The residue that stands out at this site is an arginine on one of the target's helices, a long positive side chain with methionine and leucine for neighbours and greasy, proline-rich loops close by. A binder here has to satisfy charge and cover hydrophobic surface at once. The target is heme-binding protein 1 from Clupeocephala, a large group of bony fishes, and the sequence may be only one domain of it. Everything below, structures and binding outcomes alike, was computed by a model; nothing was measured at the bench.

Target sequence: MFGMIKNSLFGNSEETQYKLLSSETKDGVSFEVRRYDPAKYATISSEGRTYEQVIGELVRKLLMYIGGSNEQEEAMGTAFPIIITVYPRNDGVFSRRLVVGIRIPSIYQQSPPTPIDSAIRIEERPGMTVYALQFGGFAGESEYRAEALRLTRTLGETAPFQRKQYFCCSYDPPLKPYGRRNEVWFLQEEP

Starting binder, a 64-residue minibinder: MKKPSKKQIKALRELIKQFREALEDLKRRMRSGNSEDFERNYRYVKDMLDDAIEDLREMEEEDD

A model of the two together, with the target as the first chain:
Amino acid sequence: MFGMIKNSLFGNSEETQYKLLSSETKDGVSFEVRRYDPAKYATISSEGRTYEQVIGELVRKLLMYIGGSNEQEEAMGTAFPIIITVYPRNDGVFSRRLVVGIRIPSIYQQSPPTPIDSAIRIEERPGMTVYALQFGGFAGESEYRAEALRLTRTLGETAPFQRKQYFCCSYDPPLKPYGRRNEVWFLQEEP
Amino acid sequence: MKKPSKKQIKALRELIKQFREALEDLKRRMRSGNSEDFERNYRYVKDMLDDAIEDLREMEEEDD
């Protein structure tokens, strides 16, 4: 039936809370508008390498931090999703800039464990409202780009969203073999 | 690469263990699933494992 034993790095994971503002279906495409509160994130940036060249390294380093590679030796669990900020070129291809972040779990928000790896920063992010499109299966750059295009077409050219960057989100640790859950998020611009 | 700490090495060893367990779990489940997604997921985890093993080897060499 479920027989899954939670163990190790991801045993105490949580999902980031949000306020659902709307759930919409347009032309057969379902998406949500959500509000996320301000929070602290552990982040790593990369310049000069492609998404495929570097994403595994960055995720692994953040998982090490979450798993106890911090001054307090706290094994925290993951607050999903893992959020990858990408900066598309005019043709939609990801630029060689990306930022990977994991939200600091709720019980550590006041005092996040101190990173040992100098590449990891603790970053406070402001609240944001996003358009979110969910999709399944394995997702690399090409899959995220396809869904971002789908969300763009669905929202239409007059919708107020940031076009210079967007978020690629994964709700599963890299260790989950099935049932992968991914999203693309477009930041809603304030009028 | 920065000088490794005992805490980083311990966390890296634990992560390697978990990657190996995930690959074994993936192998057991591949008989029932979508082979294309399994192959891409397997390669993703395998690449992370290989990179982690190389990082560990380098960190241990620097301790000499």
């Amino acid at each position: 039936m479920f027989g899954m034993i939670k163990n190790s790095l991801f045993g105490n994971s949580e999902e980031t809370q949000y306020k659902l503002l709307s759930s919409e279906t347009k032309d057969g495409v379902s998406f949500e508008v959500r509000r996320y509160d301000p929070a602290k994130y552990a982040t790593i940036s990369s310049e000069g390498r492609t998404y495929e060249q570097v994403i595994g390294e960055l995720v692994r380093k953040l998982l090490m931090y979450i798993g106890g590679s911090n001054e307090q030796e706290e094994a925290m669990g993951t607050a999903f999703p893992i959020i990858i900020t990408v900066y598309p070129r005019n043709d939609g291809v990801f630029s060689r800039r990306l930022v990977v972040g994991i939200r600091i779990p709720s019980i550590y928000q006041q005092s996040p464990p101190t990173p040992i790896d100098s590449a990891i920063r603790i970053e406070e992010r402001p609240g944001m409202t996003v358009y979110a499109l969910q999709f399944g299966g394995f997702a690399g750059e090409s899959e995220y780009r396809a869904e971002a295009l789908r969300l763009t077409r669905t929202l239409g050219e007059t919708a107020p969203f940031q076009r210079k960057q967007y978020f690629c989100c994964s709700y599963d640790p890299p260790l989950k073999p099935y049932g992968r859950r991914n999203e693309v998020w477009f930041l809603q611009e304030e009028p | 690469m920065k000088k490794p700490s005992k805490k980083q090495i311990k966390a890296l060893r634990e992560l390697i263990k978990q990657f190996r367990e995930a690959l074994e779990d993936l192998k057991r489940r591949m008989r029932s699933g979508n082979s294309e997604d399994f192959e891409r997921n397997y390669r993703y985890v395998k690449d992370m494992l290989d990179d982690a093993i190389e990082d560990l080897r380098e960190m241990e060499e620097e301790d000499d």

The arginine is the target's Arg60. In the starting model, binder helix 1 ran from the target's Glu73 and Ile116, past Met64 and Arg60, to Leu175 and Pro177. Binder helix 2 covered Phe138, Glu143, Pro174 and Arg60. Each design below was compared with the incumbent, meaning the best design up to that point.

With Q8F and D55Y in place, binding to the target was predicted to be weaker than for the incumbent. Gln8, on helix 1, had rested against the target's Ile116, and Asp55, on helix 2, had formed a salt bridge with Arg60. The model couldn't place either new aromatic side chain reliably, so the contacts don't explain the loss. The starting design stayed the incumbent.

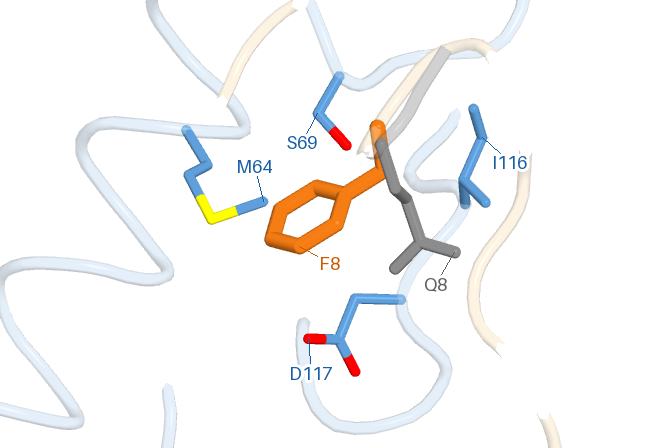
Q8F laid onto the earlier design's pose, with the old side chain in gray, the new one in orange and target residues Met64, Ser69, Ile116 and Asp117 in blue. Only one of the repeated predictions is pictured each time, with dashes for its possible hydrogen bonds; the text counts only contacts that most of the models share.

Per the model, binding after Q8K and R40N, relative to the incumbent, moved downward. Gln8 had been touching the target's Ile116, while Arg40 on helix 2 lay against Phe138 and formed a salt bridge with Glu143. Neither replacement got a trustworthy position. Asparagine has no charge to offer Glu143, which is a plausible reason for the drop, though Q8K changed too. Neither mutation was kept.

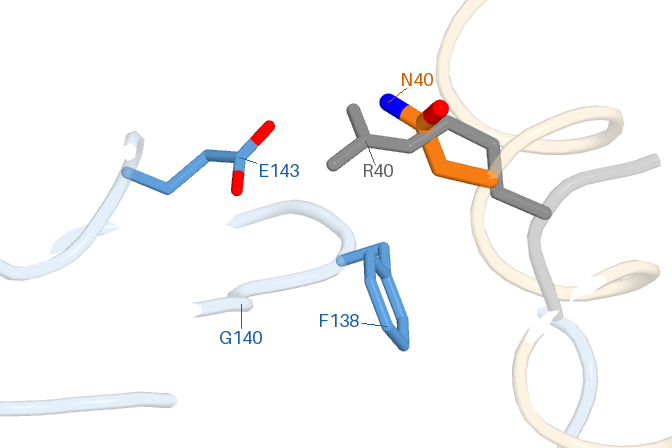
R40N beside target residues Phe138, Gly140 and Glu143.

If E14K, Q18V, F19Y and A22S were introduced together, the model expected binding to the target to improve. All four sit on helix 1. Lys14 only grazed the target's Gly67, where Glu14 had touched nothing steadily. Val18 kept Gln18's contact with Leu9 and added Leu175. Tyr19 stayed on Leu175, as Phe19 had, and Ser22 kept that contact while hydrogen-bonding to the backbone of Pro174. Valine probably suits those two leucines better than polar glutamine, but the gain belongs to the set. All four were carried forward.

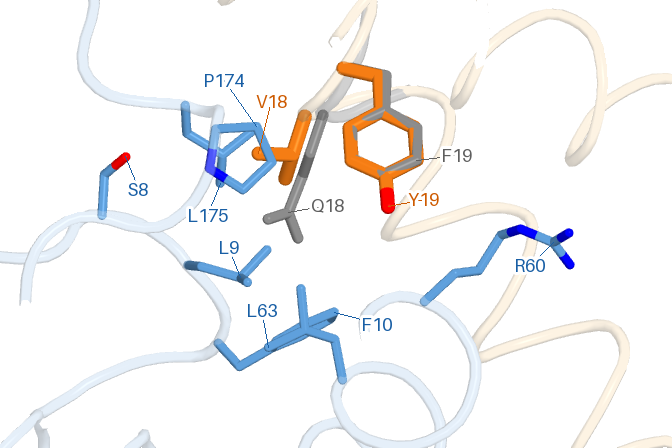
Q18V and F19Y near target residues Ser8, Leu9, Phe10, Arg60, Leu63, Pro174 and Leu175.

Scored E58R. Predicted verdict: gain. This was a lone mutation on helix 2, so the credit is its own, yet neither Glu58 nor Arg58 had a steady contact with the target. The one new contact came from the binder's Asp37, against the target's Phe138. Nothing in the contacts really explains the improvement. Arg58 joined the incumbent.

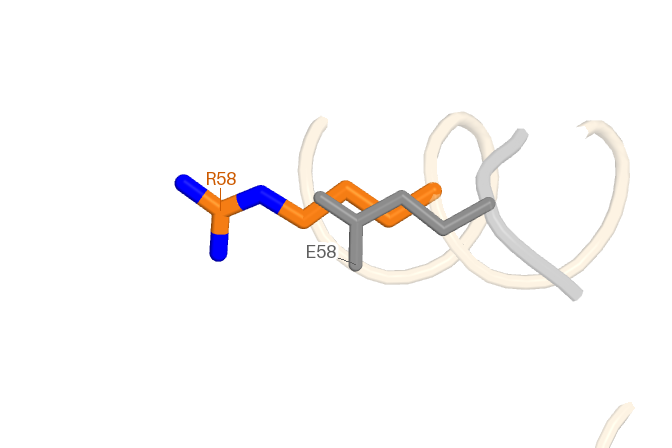
E58R, with no target residue close enough to be drawn.

Introduced into the incumbent, K10Q, K14E and Y19L produced a large predicted loss in binding to the target. On helix 1, Lys10 had made slight contact with the target's Glu73, Lys14 had brushed Leu9 and Gly67, and Tyr19 had lain against Pro174. None of the three new side chains was placed dependably. Leucine lacks tyrosine's ring and hydroxyl, which may have mattered, but three mutations at once can't be separated. The incumbent was unchanged.

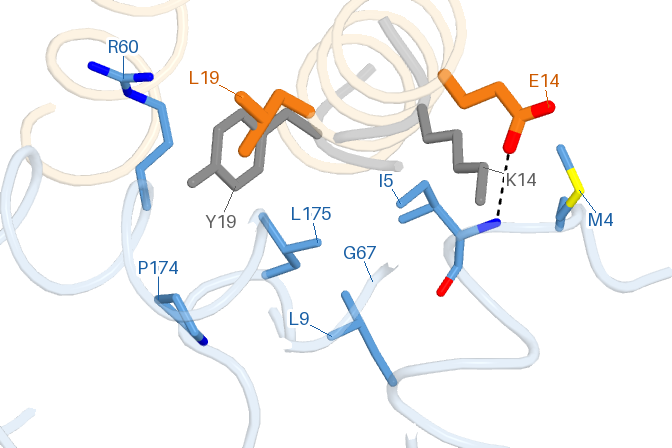
K14E and Y19L near target residues Met4, Ile5, Leu9, Arg60, Gly67, Pro174 and Leu175.

With S22A and D55L in place, binding to the target was predicted to be much weaker than for the incumbent. Ser22 had made only light contact with the target's Pro174, Leu175 and Pro177, while Asp55 held its salt bridge with Arg60. The model gave no reliable placement for Ala22 or Leu55. Losing the serine hydroxyl may have hurt, but the pair leaves that open. Both mutations were dropped.

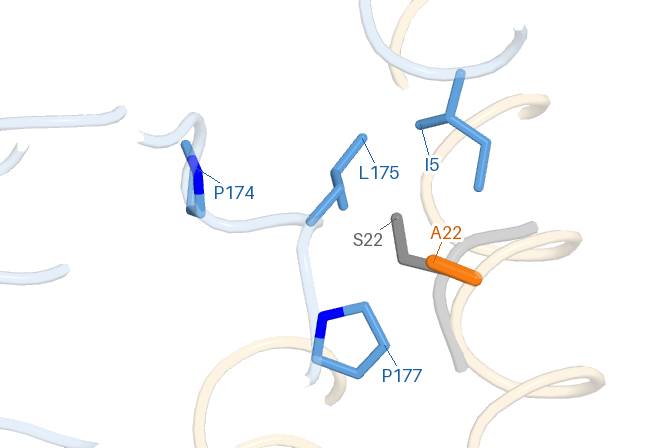
S22A near target residues Ile5, Pro174, Leu175 and Pro177.

Per the model, binding after V18A, L26Y and R40N, relative to the incumbent, moved downward. Ala18 still touched the target's Leu9 and Leu175, as Val18 had, and Tyr26 stayed on Pro177, as Leu26 had. Asn40 kept Phe138 but lost the salt bridge with Glu143. Elsewhere, Tyr19 gained Leu175 and the binder's Asn41 lost a hydrogen bond to Arg180. The missing charge opposite Glu143 is the likeliest culprit, though not an isolated one. The incumbent stood.

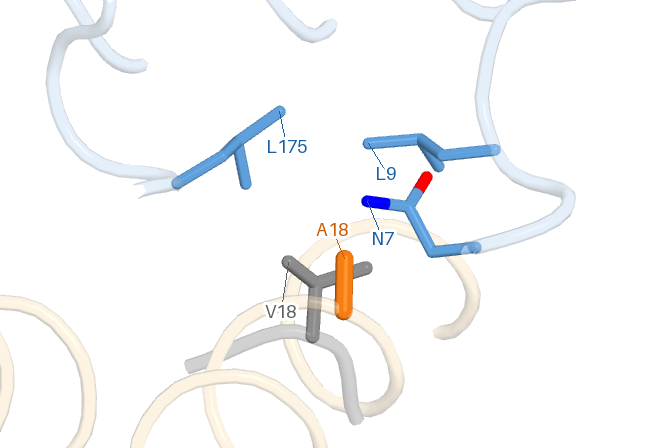
V18A near target residues Asn7, Leu9 and Leu175.

If R40K and M48E were introduced, the model expected binding to the target to improve. Lys40 did what Arg40 had done, lying on the target's Phe138 with a salt bridge to Glu143. On the same helix, Met48 had packed against Gly56 and Pro174; Glu48 kept Gly56, gave up Pro174 and gained a salt bridge with Arg60. Putting an acid beside that arginine is a sensible reason for the gain. Lys10 also paired with Glu73, while Asn41 lost its hydrogen bond to the backbone of Pro177. Both mutations went into the incumbent.

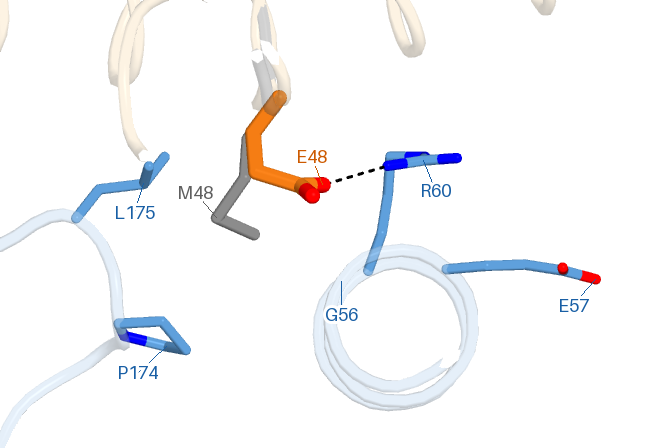
M48E near target residues Gly56, Glu57, Arg60, Pro174 and Leu175.

Scored L12E, K14P, V45I and E48I. Predicted verdict: a large loss. Leu12 had covered the target's Arg60 and Met64, Val45 had touched Leu175, and Glu48 had paired with Arg60 while resting on Gly56. Lys14 had no steady contact. The new side chains had no dependable positions. L12E puts a charge where a greasy side chain had met Met64, a likely problem, but any of the four could share the blame. None was kept.

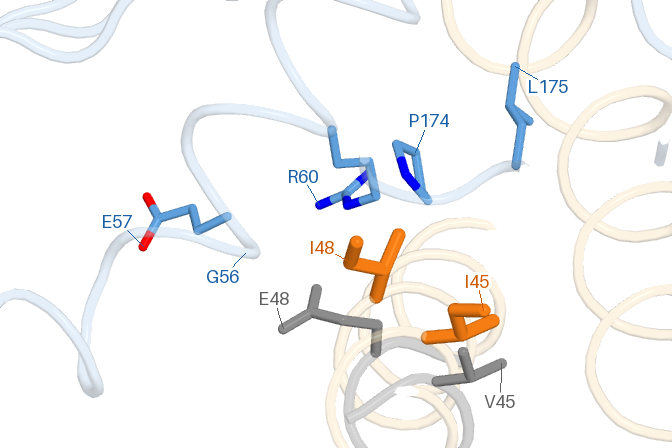
E48I and V45I near target residues Gly56, Glu57, Arg60, Pro174 and Leu175.

Introduced into the incumbent, Y19F, D25E, R29Y and E48D produced a predicted loss in binding to the target. Phe19 shifted from the target's Leu175 to Pro174. Glu25 still brushed Pro177 but no longer Tyr178. Tyr29 stayed on Tyr178 without Arg29's hydrogen bond to it, and Asp48 kept both Gly56 and the Arg60 salt bridge. The lost hydrogen bond to Tyr178 may be part of the story. Lys10 also lost its salt bridge with Glu73, and Tyr44 its contact with Pro174. The incumbent held.

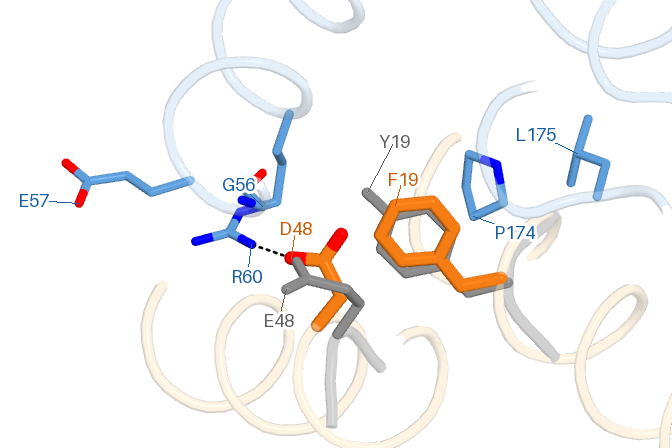
E48D and Y19F near target residues Gly56, Glu57, Arg60, Pro174 and Leu175.

With P4Q and D25E in place, binding to the target was predicted to be stronger than for the incumbent. Near the start of helix 1, Pro4 had no steady contact; Gln4 settled against the target's Ile116. Further along, Asp25 had grazed Pro177 and Tyr178, whereas Glu25 packed properly against Pro177. Gln4's longer, flexible side chain may have helped, but the two mutations came as a pair. Both were carried forward.

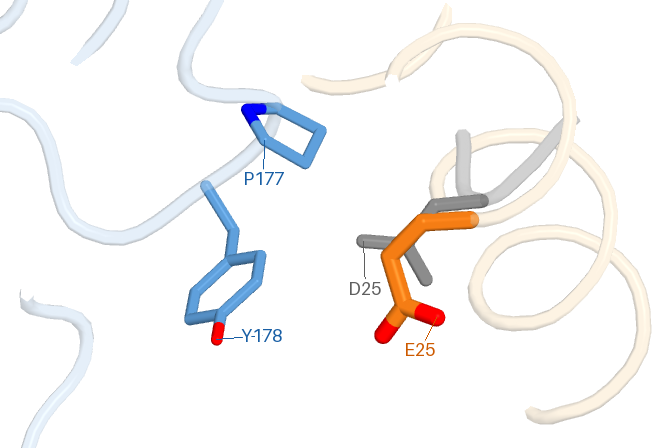
D25E beside target residues Pro177 and Tyr178.

Per the model, binding after Q8F and E48M, relative to the incumbent, moved sharply downward. Gln8 had again been sitting on the target's Ile116, and Glu48 had combined contact with Gly56 and a salt bridge to Arg60. Neither Phe8 nor Met48 was placed with any certainty. Methionine can't pair with Arg60's charge, a reasonable partial explanation. Gln8 and Glu48 stayed in the incumbent.

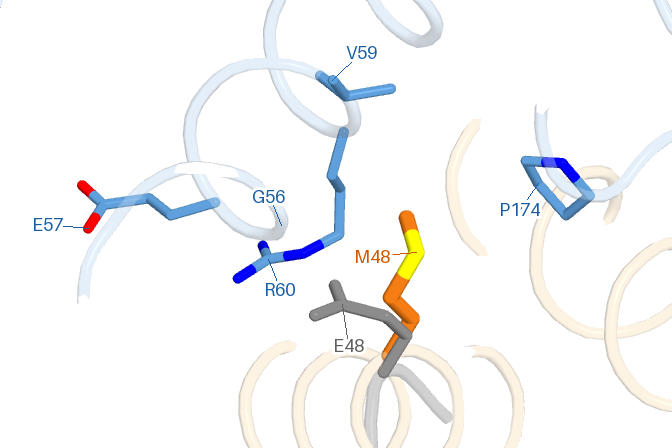
E48M near target residues Gly56, Glu57, Val59, Arg60 and Pro174.

If N41Y and D55E were introduced, the model expected binding to the target to weaken. Asn41, on helix 2, had touched and hydrogen-bonded to the target's Arg180. Tyr41 still touched Arg180 but swapped that bond for ones to the backbone of Gly137 and Phe138, and also packed on Phe138. Glu55 kept Asp55's salt bridge with Arg60. Lys14 even gained a hydrogen bond to the backbone of Gly67, while Asp37 lost Gly137. These contacts don't account for the loss. The incumbent was unchanged.

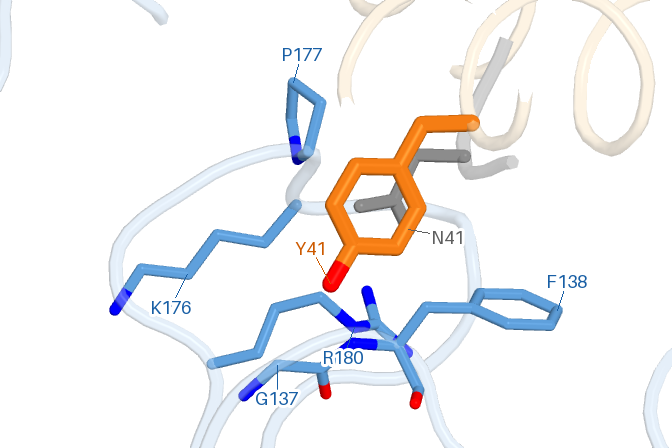
N41Y near target residues Gly137, Phe138, Lys176, Pro177 and Arg180.

Scored K14E and Y44Q. Predicted verdict: a large loss. Lys14 had rested on the target's Leu9; Glu14 moved to Gly3 and Ile5 and hydrogen-bonded to the backbone of Met4 and Ile5. On helix 2, Tyr44 had covered Phe138 and Pro174, and Gln44 kept only Phe138. Losing an aromatic ring against that proline probably cost something, though K14E can't be ruled out. Elsewhere Ala11 lost Ser69 and Leu15 lost Leu63. Neither mutation was kept.

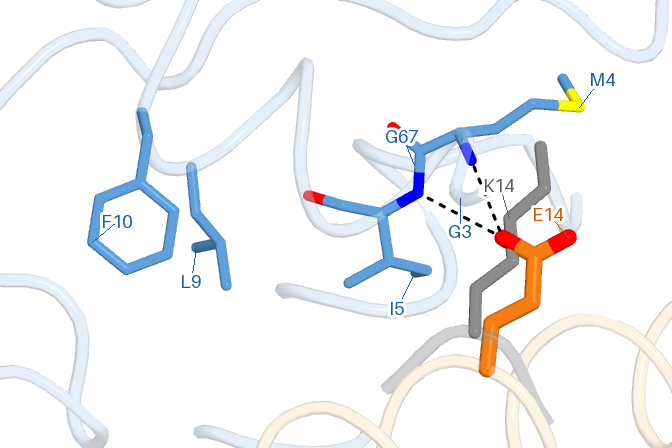
K14E near target residues Gly3, Met4, Ile5, Leu9, Phe10 and Gly67.

Introduced into the incumbent, R57A produced no net change in predicted binding to the target. Arg57, on helix 2, had no steady contact with the target, and Ala57 had none either. A side chain that touches nothing probably had little to lose. The incumbent kept Arg57.

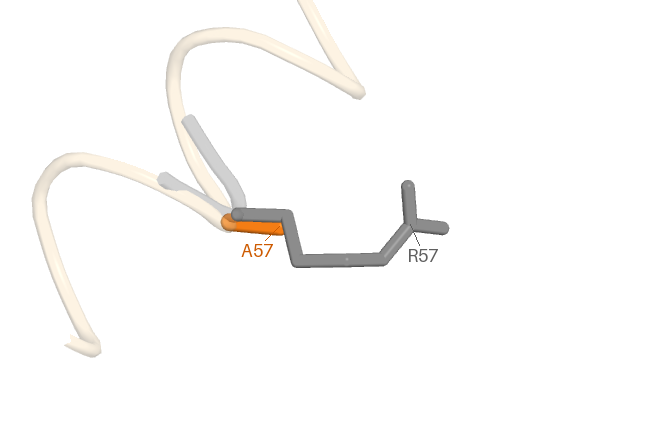
R57A, with no target residue close enough to be drawn.

With K3R, K7I and D55L in place, binding to the target was predicted to be stronger than for the incumbent. Lys3 had touched nothing steadily; Arg3 formed salt bridges with the target's Glu71 and Glu73 and hydrogen-bonded to Glu71's backbone. Ile7 packed on Ser69, Glu73 and Ile116, giving up Lys7's hydrogen bond to the backbone of Glu71. Leu55 merely skimmed Arg60, and the salt bridges to Arg60 from both Asp55 and Glu48 disappeared. Arg3's charge opposite two acids is a likely contributor, not a proven one. All three mutations were adopted.

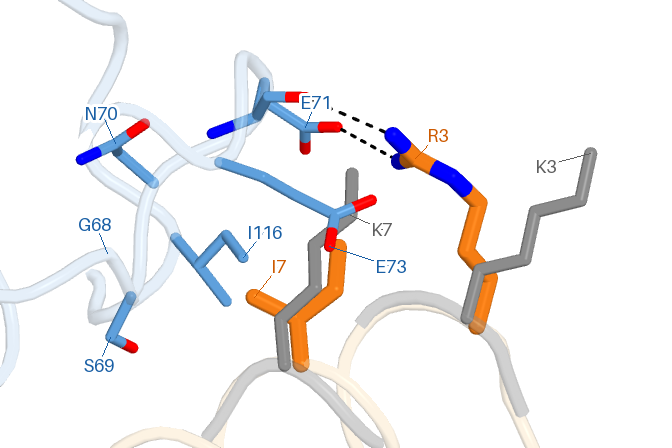
K7I and K3R near target residues Gly68, Ser69, Asn70, Glu71, Glu73 and Ile116.

Per the model, binding after I7V and L12A, relative to the incumbent, moved downward. Val7 held the same three target residues as Ile7: Ser69, Glu73 and Ile116. Ala12 barely reached Met64, which Leu12 had covered, and its small size is a fair explanation. Arg3 also lost its salt bridge with Glu71, and Gln4 its hydrogen bond there, so the blame stays shared. The incumbent remained as it was.

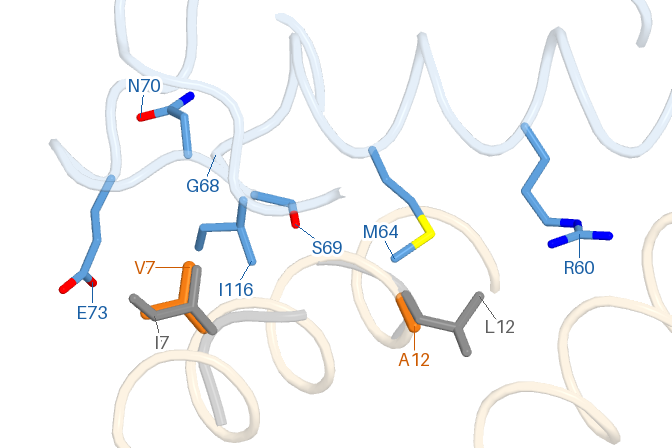
I7V and L12A near target residues Arg60, Met64, Gly68, Ser69, Asn70, Glu73 and Ile116.

If A11V, L12F and R29M were introduced, the model expected binding to the target to weaken. Val11 kept Ala11's contacts with the target's Met64 and Ser69 and added Gly67 and Gly68. Phe12 kept Met64 and added Arg60. Met29 still lay on Tyr178 but lost Arg29's hydrogen bond to it. More contact didn't mean a better prediction here, and that lost polar partner may be why. None of the three was kept.

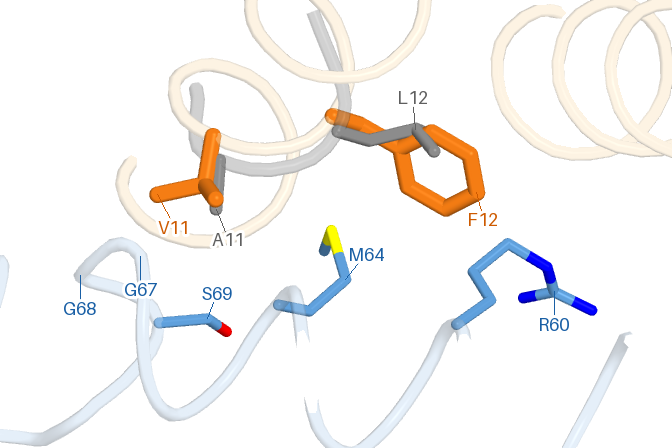
A11V and L12F near target residues Arg60, Met64, Gly67, Gly68 and Ser69.

That left the design with K3R, K7I and D55L as the overall best, predicted to bind far better than the starting binder.

Final binder: MKRQSKIQIKALRKLIKVYRESLEELKRRMRSGNSEDFEKNYRYVKDELDDAIELLRRMEEEDD

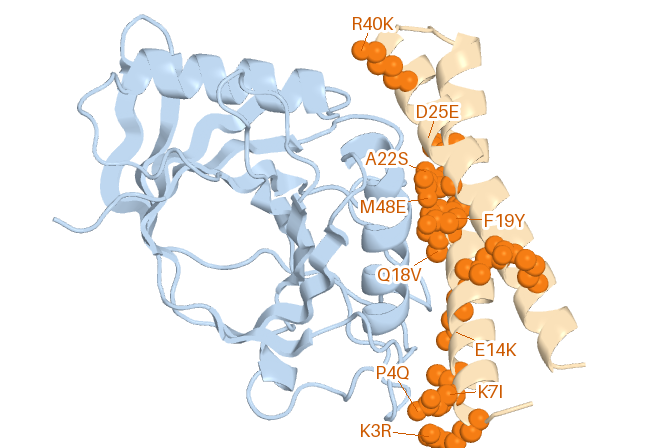
The whole final complex, with the target in pale blue, the binder in pale orange and the side chains that differ from the start shown as orange spheres.

So what does this target want? Along helix 1, the predictions favor Arg3 facing Glu71 and Glu73, Gln4 and Gln8 by Ile116, and isoleucine at 7. They favor leucine at 12 against Met64: glutamate, alanine and phenylalanine there all sat in losing designs. Valine at 18 suits Leu9 and Leu175, with tyrosine at 19 and serine at 22 beside it. Arg29 is worth keeping for its hydrogen bond to Tyr178. On helix 2, keep a positive charge at 40 for Glu143, asparagine at 41, and tyrosine at 44 for Phe138 and Pro174. Glutamate at 48 looks best, even though its salt bridge with Arg60 was absent from the final model.

Avoid swapping Lys14 for glutamate or proline, though the contacts don't say why. Position 55 is unsettled, since leucine appeared in both a losing and a winning design. Only E58R and R57A were tried alone; every other lesson comes from grouped mutations and deserves a single-mutation check.